Biochemist: The target is gamma interferon inducible lysosomal thiol reductase (GILT) from a scarab beetle, possibly just one domain of it. The site spans several helices and neighbouring loops, and the binder is an 80-residue miniprotein.

Target: MSRLLIPLLISIILGCSAQDNIKVSVFYESLCPDSIRFITQQLYPNYDAVSTYITVDFVPYGKATHTLNDGVWEFQCQHGPNECHGNMLQACALNIIEEQAVKVSFVNCVMSTAYPANDAYVEECADANGISWASIVQCVEDGSGGNLLAALGDRTHAVEPTITFVPTIIYDDVYDAALQSSSLTDFLGTVCGLLGREDC

Starting binder: MITDQLNDDLTEDEIFDIMRQLLRALHAGDPDAEEQIHRAPAFLRDRGLWDELEIFIYVYSNGGDEDTLDRKIAAYKAAQ

Co-folded model of the target and the binder:
Amino acid sequence: MSRLLIPLLISIILGCSAQDNIKVSVFYESLCPDSIRFITQQLYPNYDAVSTYITVDFVPYGKATHTLNDGVWEFQCQHGPNECHGNMLQACALNIIEEQAVKVSFVNCVMSTAYPANDAYVEECADANGISWASIVQCVEDGSGGNLLAALGDRTHAVEPTITFVPTIIYDDVYDAALQSSSLTDFLGTVCGLLGREDC
Amino acid sequence: MITDQLNDDLTEDEIFDIMRQLLRALHAGDPDAEEQIHRAPAFLRDRGLWDELEIFIYVYSNGGDEDTLDRKIAAYKAAQ
């Protein structure tokens, strides 16, 4: 009687001092100056420094509501119906774009315009980023844009704790008030600290 | 043009007065109002005037009503 004892090597997982990829979810509104400020002054200028270490998850919806009426989504947005339209334009573009760098470039371009809900400005940003404006318009007009925006709204409303301020920045799907606060003034330092890197 | 008044030496109240002039011109149907209306948010953003930008965007995006502008300005000043 010889039972073959296979030695089970229990690998002790030593605490990782560095992360290689962090999901960065940005909950925002197309016509919110605080969202504009974060995207254009914190996220975009620092993106290249951390781009290989982060996944950016844009959620244009904000402090809004939506209802389904006779098969059609209706939205109410903090900055009026133009904000709903601007959010839907970005939701449609984000659904079309596959490459993260292009998503970040497009959102920064739109949020850097004089009025992010303006069709001509969004068209210019689409053209500059190689995105079909006609495809964005079709998405907005054929009901796809409403479905996309409602889904982003469901995601926004599911966040715990409830989002009361935009932009809300969430790392790896876990809200942290200190990280939220530091992201608004030092996104690069916040991300680098989470990565455990000094070379940021 | 109303936006010719925009410069780096304006007081906050002068900026609010320019906003009011733009909203009045828009409601009066002045032909230059649509050309000018987006110069104000661009000016405000470029100078980091984020609170003034919120006021203008909110009012313009919600029908451009001058009484709403005055309420937003009053609330902003009370919060300072």

Structural biologist: Every structure and binding effect here is computed, not measured. Each variant is built on and compared with the template, the best design so far.

Biochemist: Binder His38, in helix 2, touches target Tyr115, Asn118 and Tyr121, hydrogen-bonding to the last. Would you expect H38N to loosen the hold?

Structural biologist: Yes, the predicted hold is far looser. Asparagine keeps the Tyr121 bond but loses Tyr115 and Asn118, so the ring's packing probably matters too.

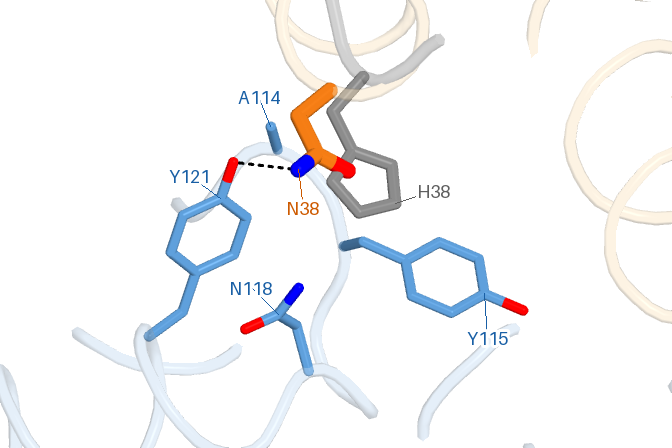
H38N near target Tyr115, Asn118 and Tyr121, with the old side chain gray, the new one orange and target residues blue. Here and below, any dashes link polar atoms that lie close in one sampled model; a bond that most other predictions lack is treated as absent in the text.

Biochemist: Binder Gln21, in helix 1, has no steady target contact. Does binding rise after Q21E?

Structural biologist: Yes, predicted binding rises, and this becomes the template. The glutamate also stays clear of the target, so contacts don't explain the gain.

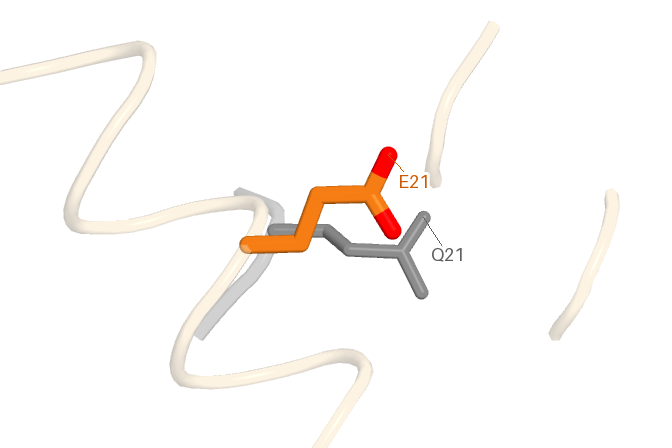
Q21E, with no target residue close enough to draw.

Biochemist: Binder Tyr58, in helix 3, rests against target His79. Does the Y58F variant bind less or more avidly?

Structural biologist: About equally avidly, by prediction, so the template stays. Phenylalanine keeps that contact, suggesting the hydroxyl is dispensable.

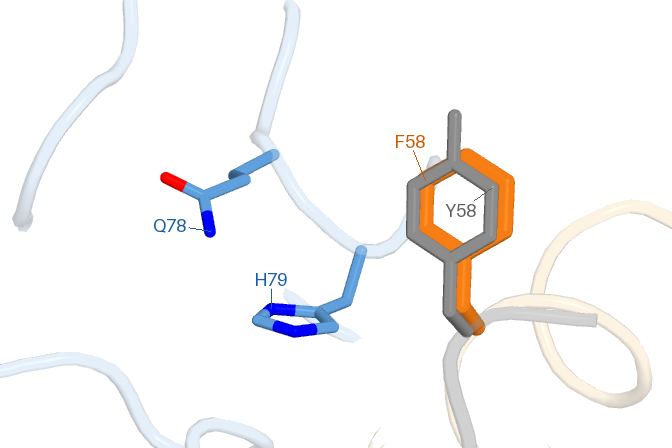
Y58F beside target Gln78 and His79.

Biochemist: Binder Leu26, in helix 1, and Gly48, in a loop, lack steady target contacts, while Tyr58 meets target His79. Would L26H+G48E+Y58F bind any differently?

Structural biologist: Yes, more strongly in the model, and all three changes enter the template. His26 stays off the target, Glu48 grazes target Gln41, Phe58 keeps His79, and binder Ala42 eases away from target Ala114. Y58F alone is neutral, which points toward the other changes without singling out either.

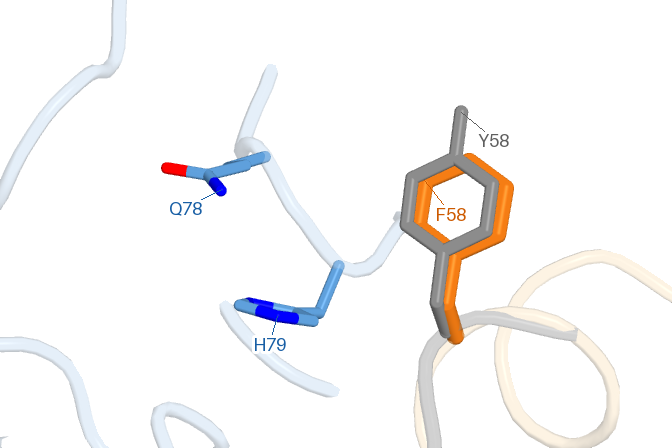
Y58F, from the combined variant, beside target Gln78 and His79.

Biochemist: Binder Ser61, in helix 3, hydrogen-bonds to target Tyr115. Should S61P loosen the hold?

Structural biologist: Yes, greatly, and the prediction finds no reliable placement. Proline removes the hydroxyl and the backbone NH, probably disturbing the helix as well.

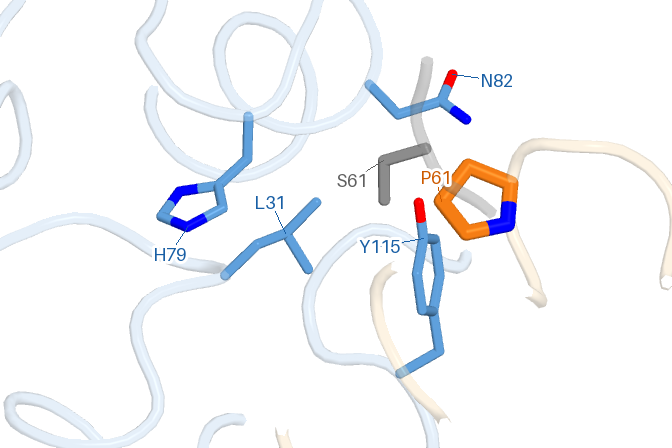
S61P among target Leu31, His79, Asn82 and Tyr115.

Biochemist: Binder Ala42 brushes target Ala114, Trp50 covers target Pro33, Ile36 and Arg37, and Tyr60 meets target Tyr115. Does binding rise after A42L+W50V+Y60F?

Structural biologist: No, predicted binding falls steeply, and the pose is uncertain. Valine is probably too small to replace tryptophan's broad ring, though the other changes may contribute.

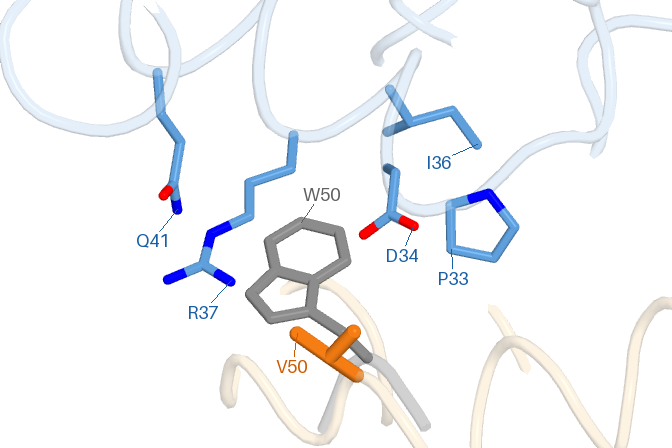
W50V, laid onto the earlier pose, near target Pro33, Ile36 and Arg37.

Biochemist: Binder Arg45, in helix 2, hydrogen-bonds to the backbone of target Ser112 and Thr113. Is R45Y less or more avid?

Structural biologist: Far less avid in the prediction, with no dependable docking. Arginine's long, flexible side chain suits donating to backbone carbonyls, an arrangement tyrosine probably cannot reproduce.

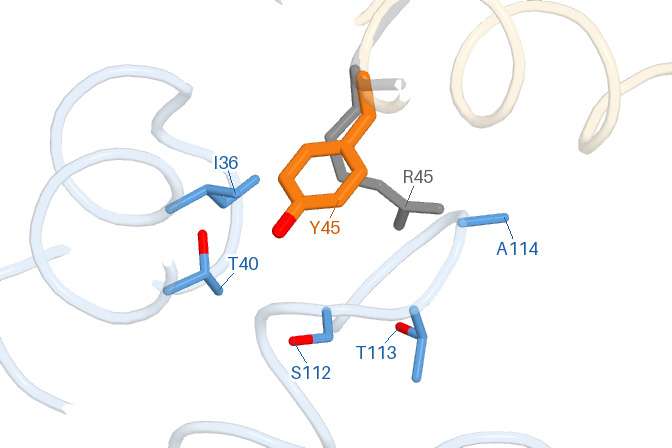
R45Y, laid onto the earlier pose, near target Ser112, Thr113 and Ala114.

Biochemist: Binder Ile57, in helix 3, touches target Leu31 and His79. Would I57T make a difference?

Structural biologist: Yes, it is predicted to bind more weakly. Threonine keeps Leu31 but loses His79. Binder Ala42, Ser61 and Asn62 gain contacts, which apparently don't compensate for a smaller, more polar side chain beside the target's leucine.

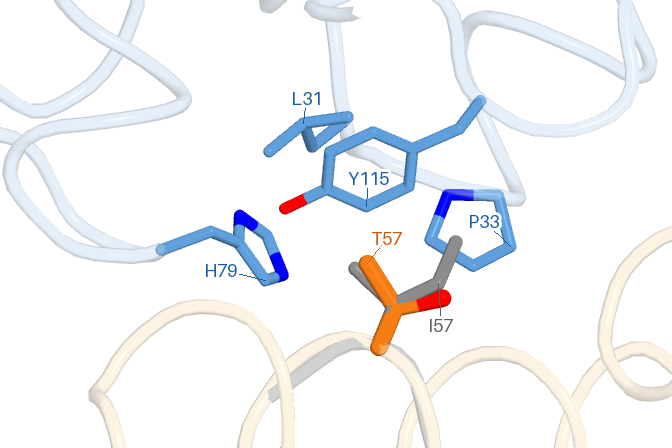
I57T among target Leu31, Pro33, His79 and Tyr115.

Biochemist: Binder Ala42 skims target Ala114, Leu53 rests on target Pro33, and Phe58 on target His79. Would you expect A42I+L53F+F58I to loosen the hold?

Structural biologist: Yes, the computed hold is much looser. Ile42 presses against Ala114, Phe53 adds target Ile36, and Ile58 keeps His79. Binder Ser61 gains a bond to the His79 backbone, but binder His38 loses its bond to target Tyr121. Added bulk may shift the fit, though no single change can be blamed.

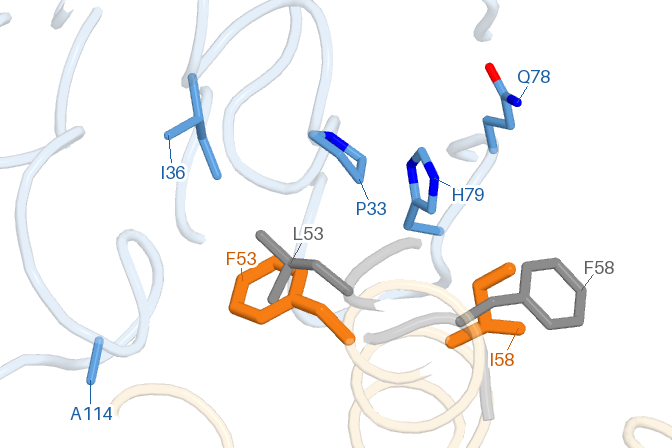
L53F and F58I near target Pro33, Ile36, Gln78 and His79.

Biochemist: Binder Asn62, in helix 3, lightly touches target Gln78, His79 and Gly80. Does binding rise with N62F?

Structural biologist: No, it is predicted to fall sharply, leaving the placement unresolved. A bulky nonpolar ring may not fit against this polar loop.

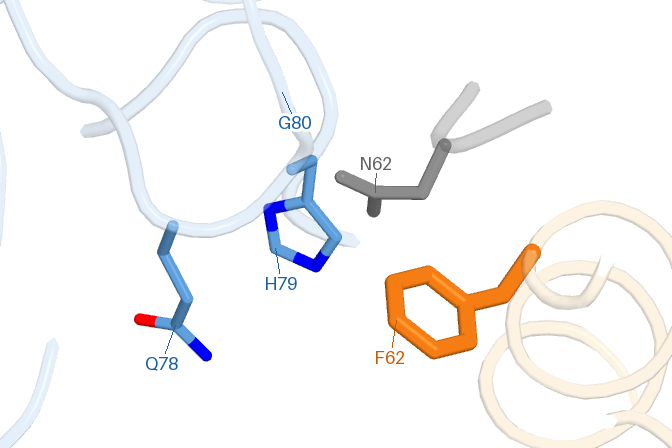
N62F, laid onto the earlier pose, beside target Gln78, His79 and Gly80.

Biochemist: Binder His38 meets target Tyr115, Asn118 and Tyr121, Ile57 meets target Leu31 and His79, and Tyr60 meets Tyr115. Does H38L+I57M+Y60R bind less or more avidly?

Structural biologist: Far less avidly, according to the model, which settles on no trustworthy pose. Two rings flanking Tyr115 disappear, and leucine cannot hydrogen-bond to Tyr121. Either could matter, as could the methionine.

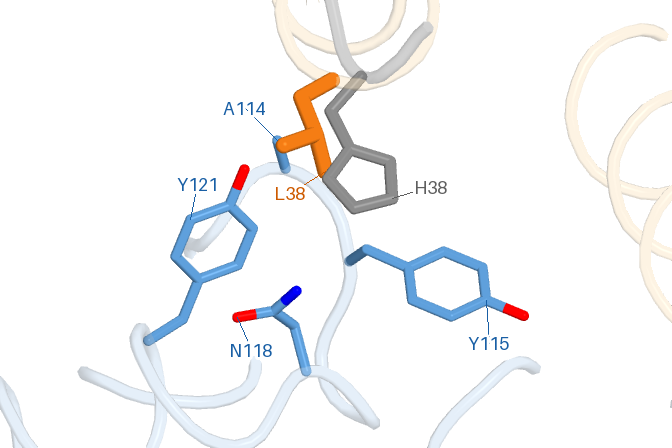
H38L, laid onto the earlier pose, near target Tyr115, Asn118 and Tyr121.

Biochemist: Binder Phe58 lies against target His79. Would F58L bind any differently?

Structural biologist: Yes, far more weakly in the prediction. Leucine still touches His79, and binder Ala42, Arg45 and Ser61 even gain contacts. Since tyrosine and phenylalanine perform alike, I infer that the histidine favors a flat aromatic partner.

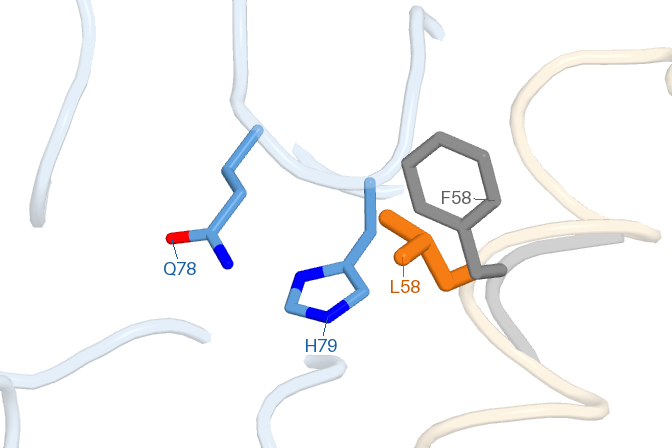
F58L beside target Gln78 and His79.

Biochemist: Binder Glu48 grazes target Gln41. Glu54, in helix 3, touches target Pro33 and hydrogen-bonds to target His79, while Ile57 meets target Leu31 and His79. Should E48Q+E54F+I57P loosen the hold?

Structural biologist: Yes, the predicted hold is far looser, with no credible docking. Phenylalanine cannot supply glutamate's hydrogen bond, and proline may kink helix 3, but their effects aren't separated.

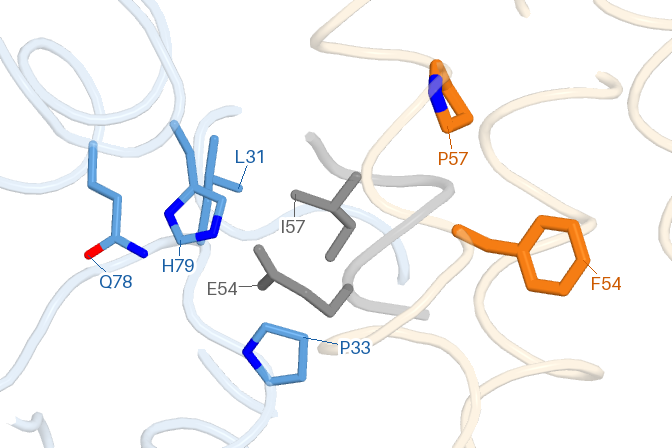
E54F and I57P, laid onto the earlier pose, near target Leu31, Pro33 and His79.

Biochemist: Binder Pro41, in helix 2, only brushes target Ala114. Does binding rise after P41F?

Structural biologist: Yes, computed binding rises, and the template takes this change. Phe41 reaches target Tyr115, binder Ile57 gains target Pro33 and Tyr115, and binder Phe58 gains target Gln78. The added ring probably helps enclose the tyrosine and seat the binder more snugly.

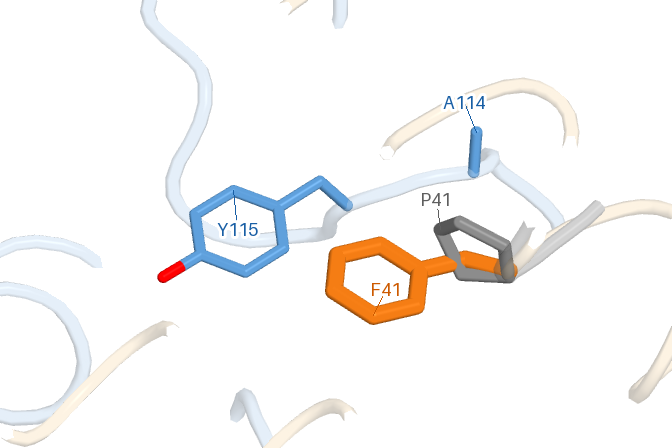
P41F beside target Ala114 and Tyr115.

Biochemist: Binder Glu48 makes glancing contact with target Gln41. Is E48A less or more avid?

Structural biologist: About equally avid in the model, so the template keeps glutamate. Alanine has no steady target contact, suggesting that the touch on Gln41 contributes little.

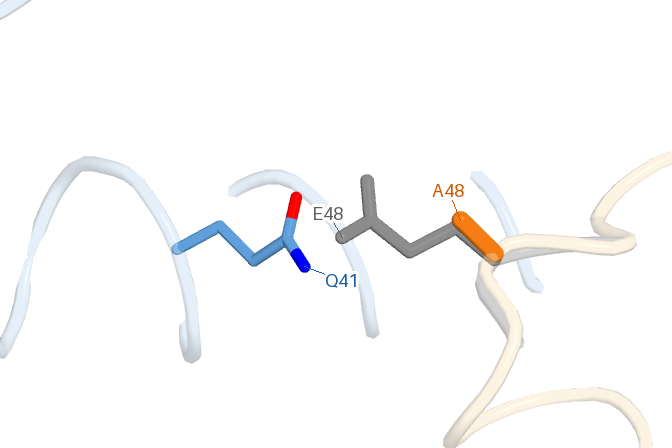
E48A near target Gln41.

Biochemist: Binder Ala42 skims target Ala114, and Ile57 touches target Leu31, Pro33 and Tyr115. Binder Ser61 meets target His79 and hydrogen-bonds to Tyr115. Would A42V+I57T+S61V bind any differently?

Structural biologist: Yes, far more weakly by prediction, and its placement is unreliable. I57T alone sets back an earlier template, and the valines may add crowding, with Val61 also lacking serine's hydroxyl.

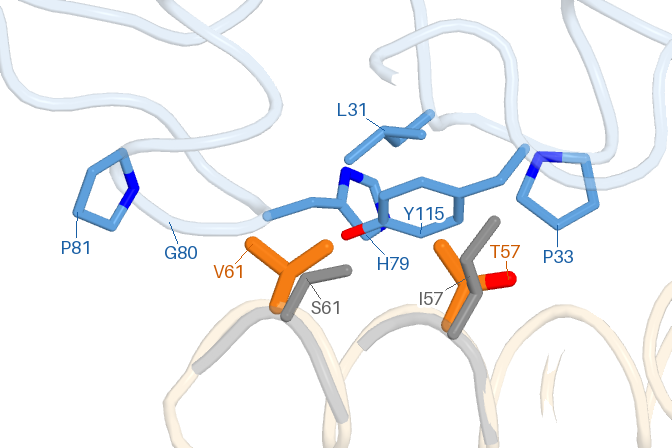
S61V and I57T, laid onto the earlier pose, near target Leu31, Pro33, His79 and Tyr115.

Biochemist: Binder Gln5, in a loop, and Ala79, in helix 4, have no steady target contacts, while Ile57 meets target Leu31, Pro33 and Tyr115. Would you expect Q5E+I57F+A79Q to loosen the hold?

Structural biologist: No, the predicted hold is essentially unchanged, and the template stays. Glu5 and Gln79 remain off the target, while Phe57 keeps Leu31 and Tyr115 and trades Pro33 for target Ile36. Binder His38 and Ser61 lose Tyr115, with Ser61 bonding instead to the backbone of target His79 and Asn82. Gains and losses may cancel.

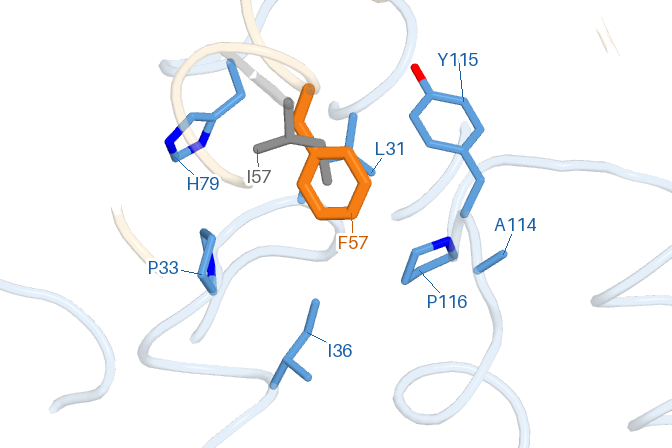
I57F among target Leu31, Pro33, Ile36 and Tyr115.

Biochemist: Which design is best overall?

Structural biologist: The one carrying Q21E+L26H+P41F+G48E+Y58F. It is predicted to bind far better than the start, with a confidently modelled interface.

Final binder: MITDQLNDDLTEDEIFDIMRELLRAHHAGDPDAEEQIHRAFAFLRDRELWDELEIFIFVYSNGGDEDTLDRKIAAYKAAQ

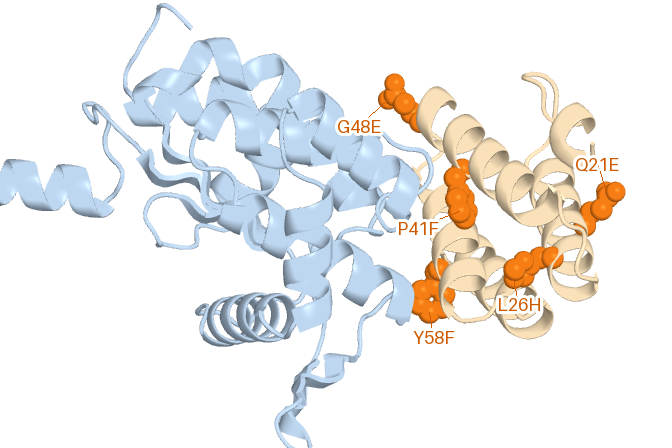
The final complex, with the target pale blue, the binder pale orange and the changed side chains as orange spheres.

Biochemist: What does this target want from a binder?

Structural biologist: The predictions favor rings around target Tyr115: binder Phe41, Tyr60 and His38, which also hydrogen-bonds to target Tyr121. They favor Arg45 reaching the backbone of target Ser112 and Thr113. Target His79 suits an aromatic ring at binder position 58, with polar Glu54, Ser61 and Asn62 around it. The patch of target Leu31, Pro33 and Ile36 suits sizeable hydrophobic side chains, supplied by binder Trp50, Leu53 and Ile57. Binder positions 50, 53, 54 and 60 change only in combinations, so their preferences are less certain.

The predictions argue against proline in helix 3, a smaller polar residue at binder position 38 or 57, an aliphatic one at 58, and a bulky ring at 45 or 62. Extra contacts alone don't ensure stronger predicted binding, and changes away from the interface can still help.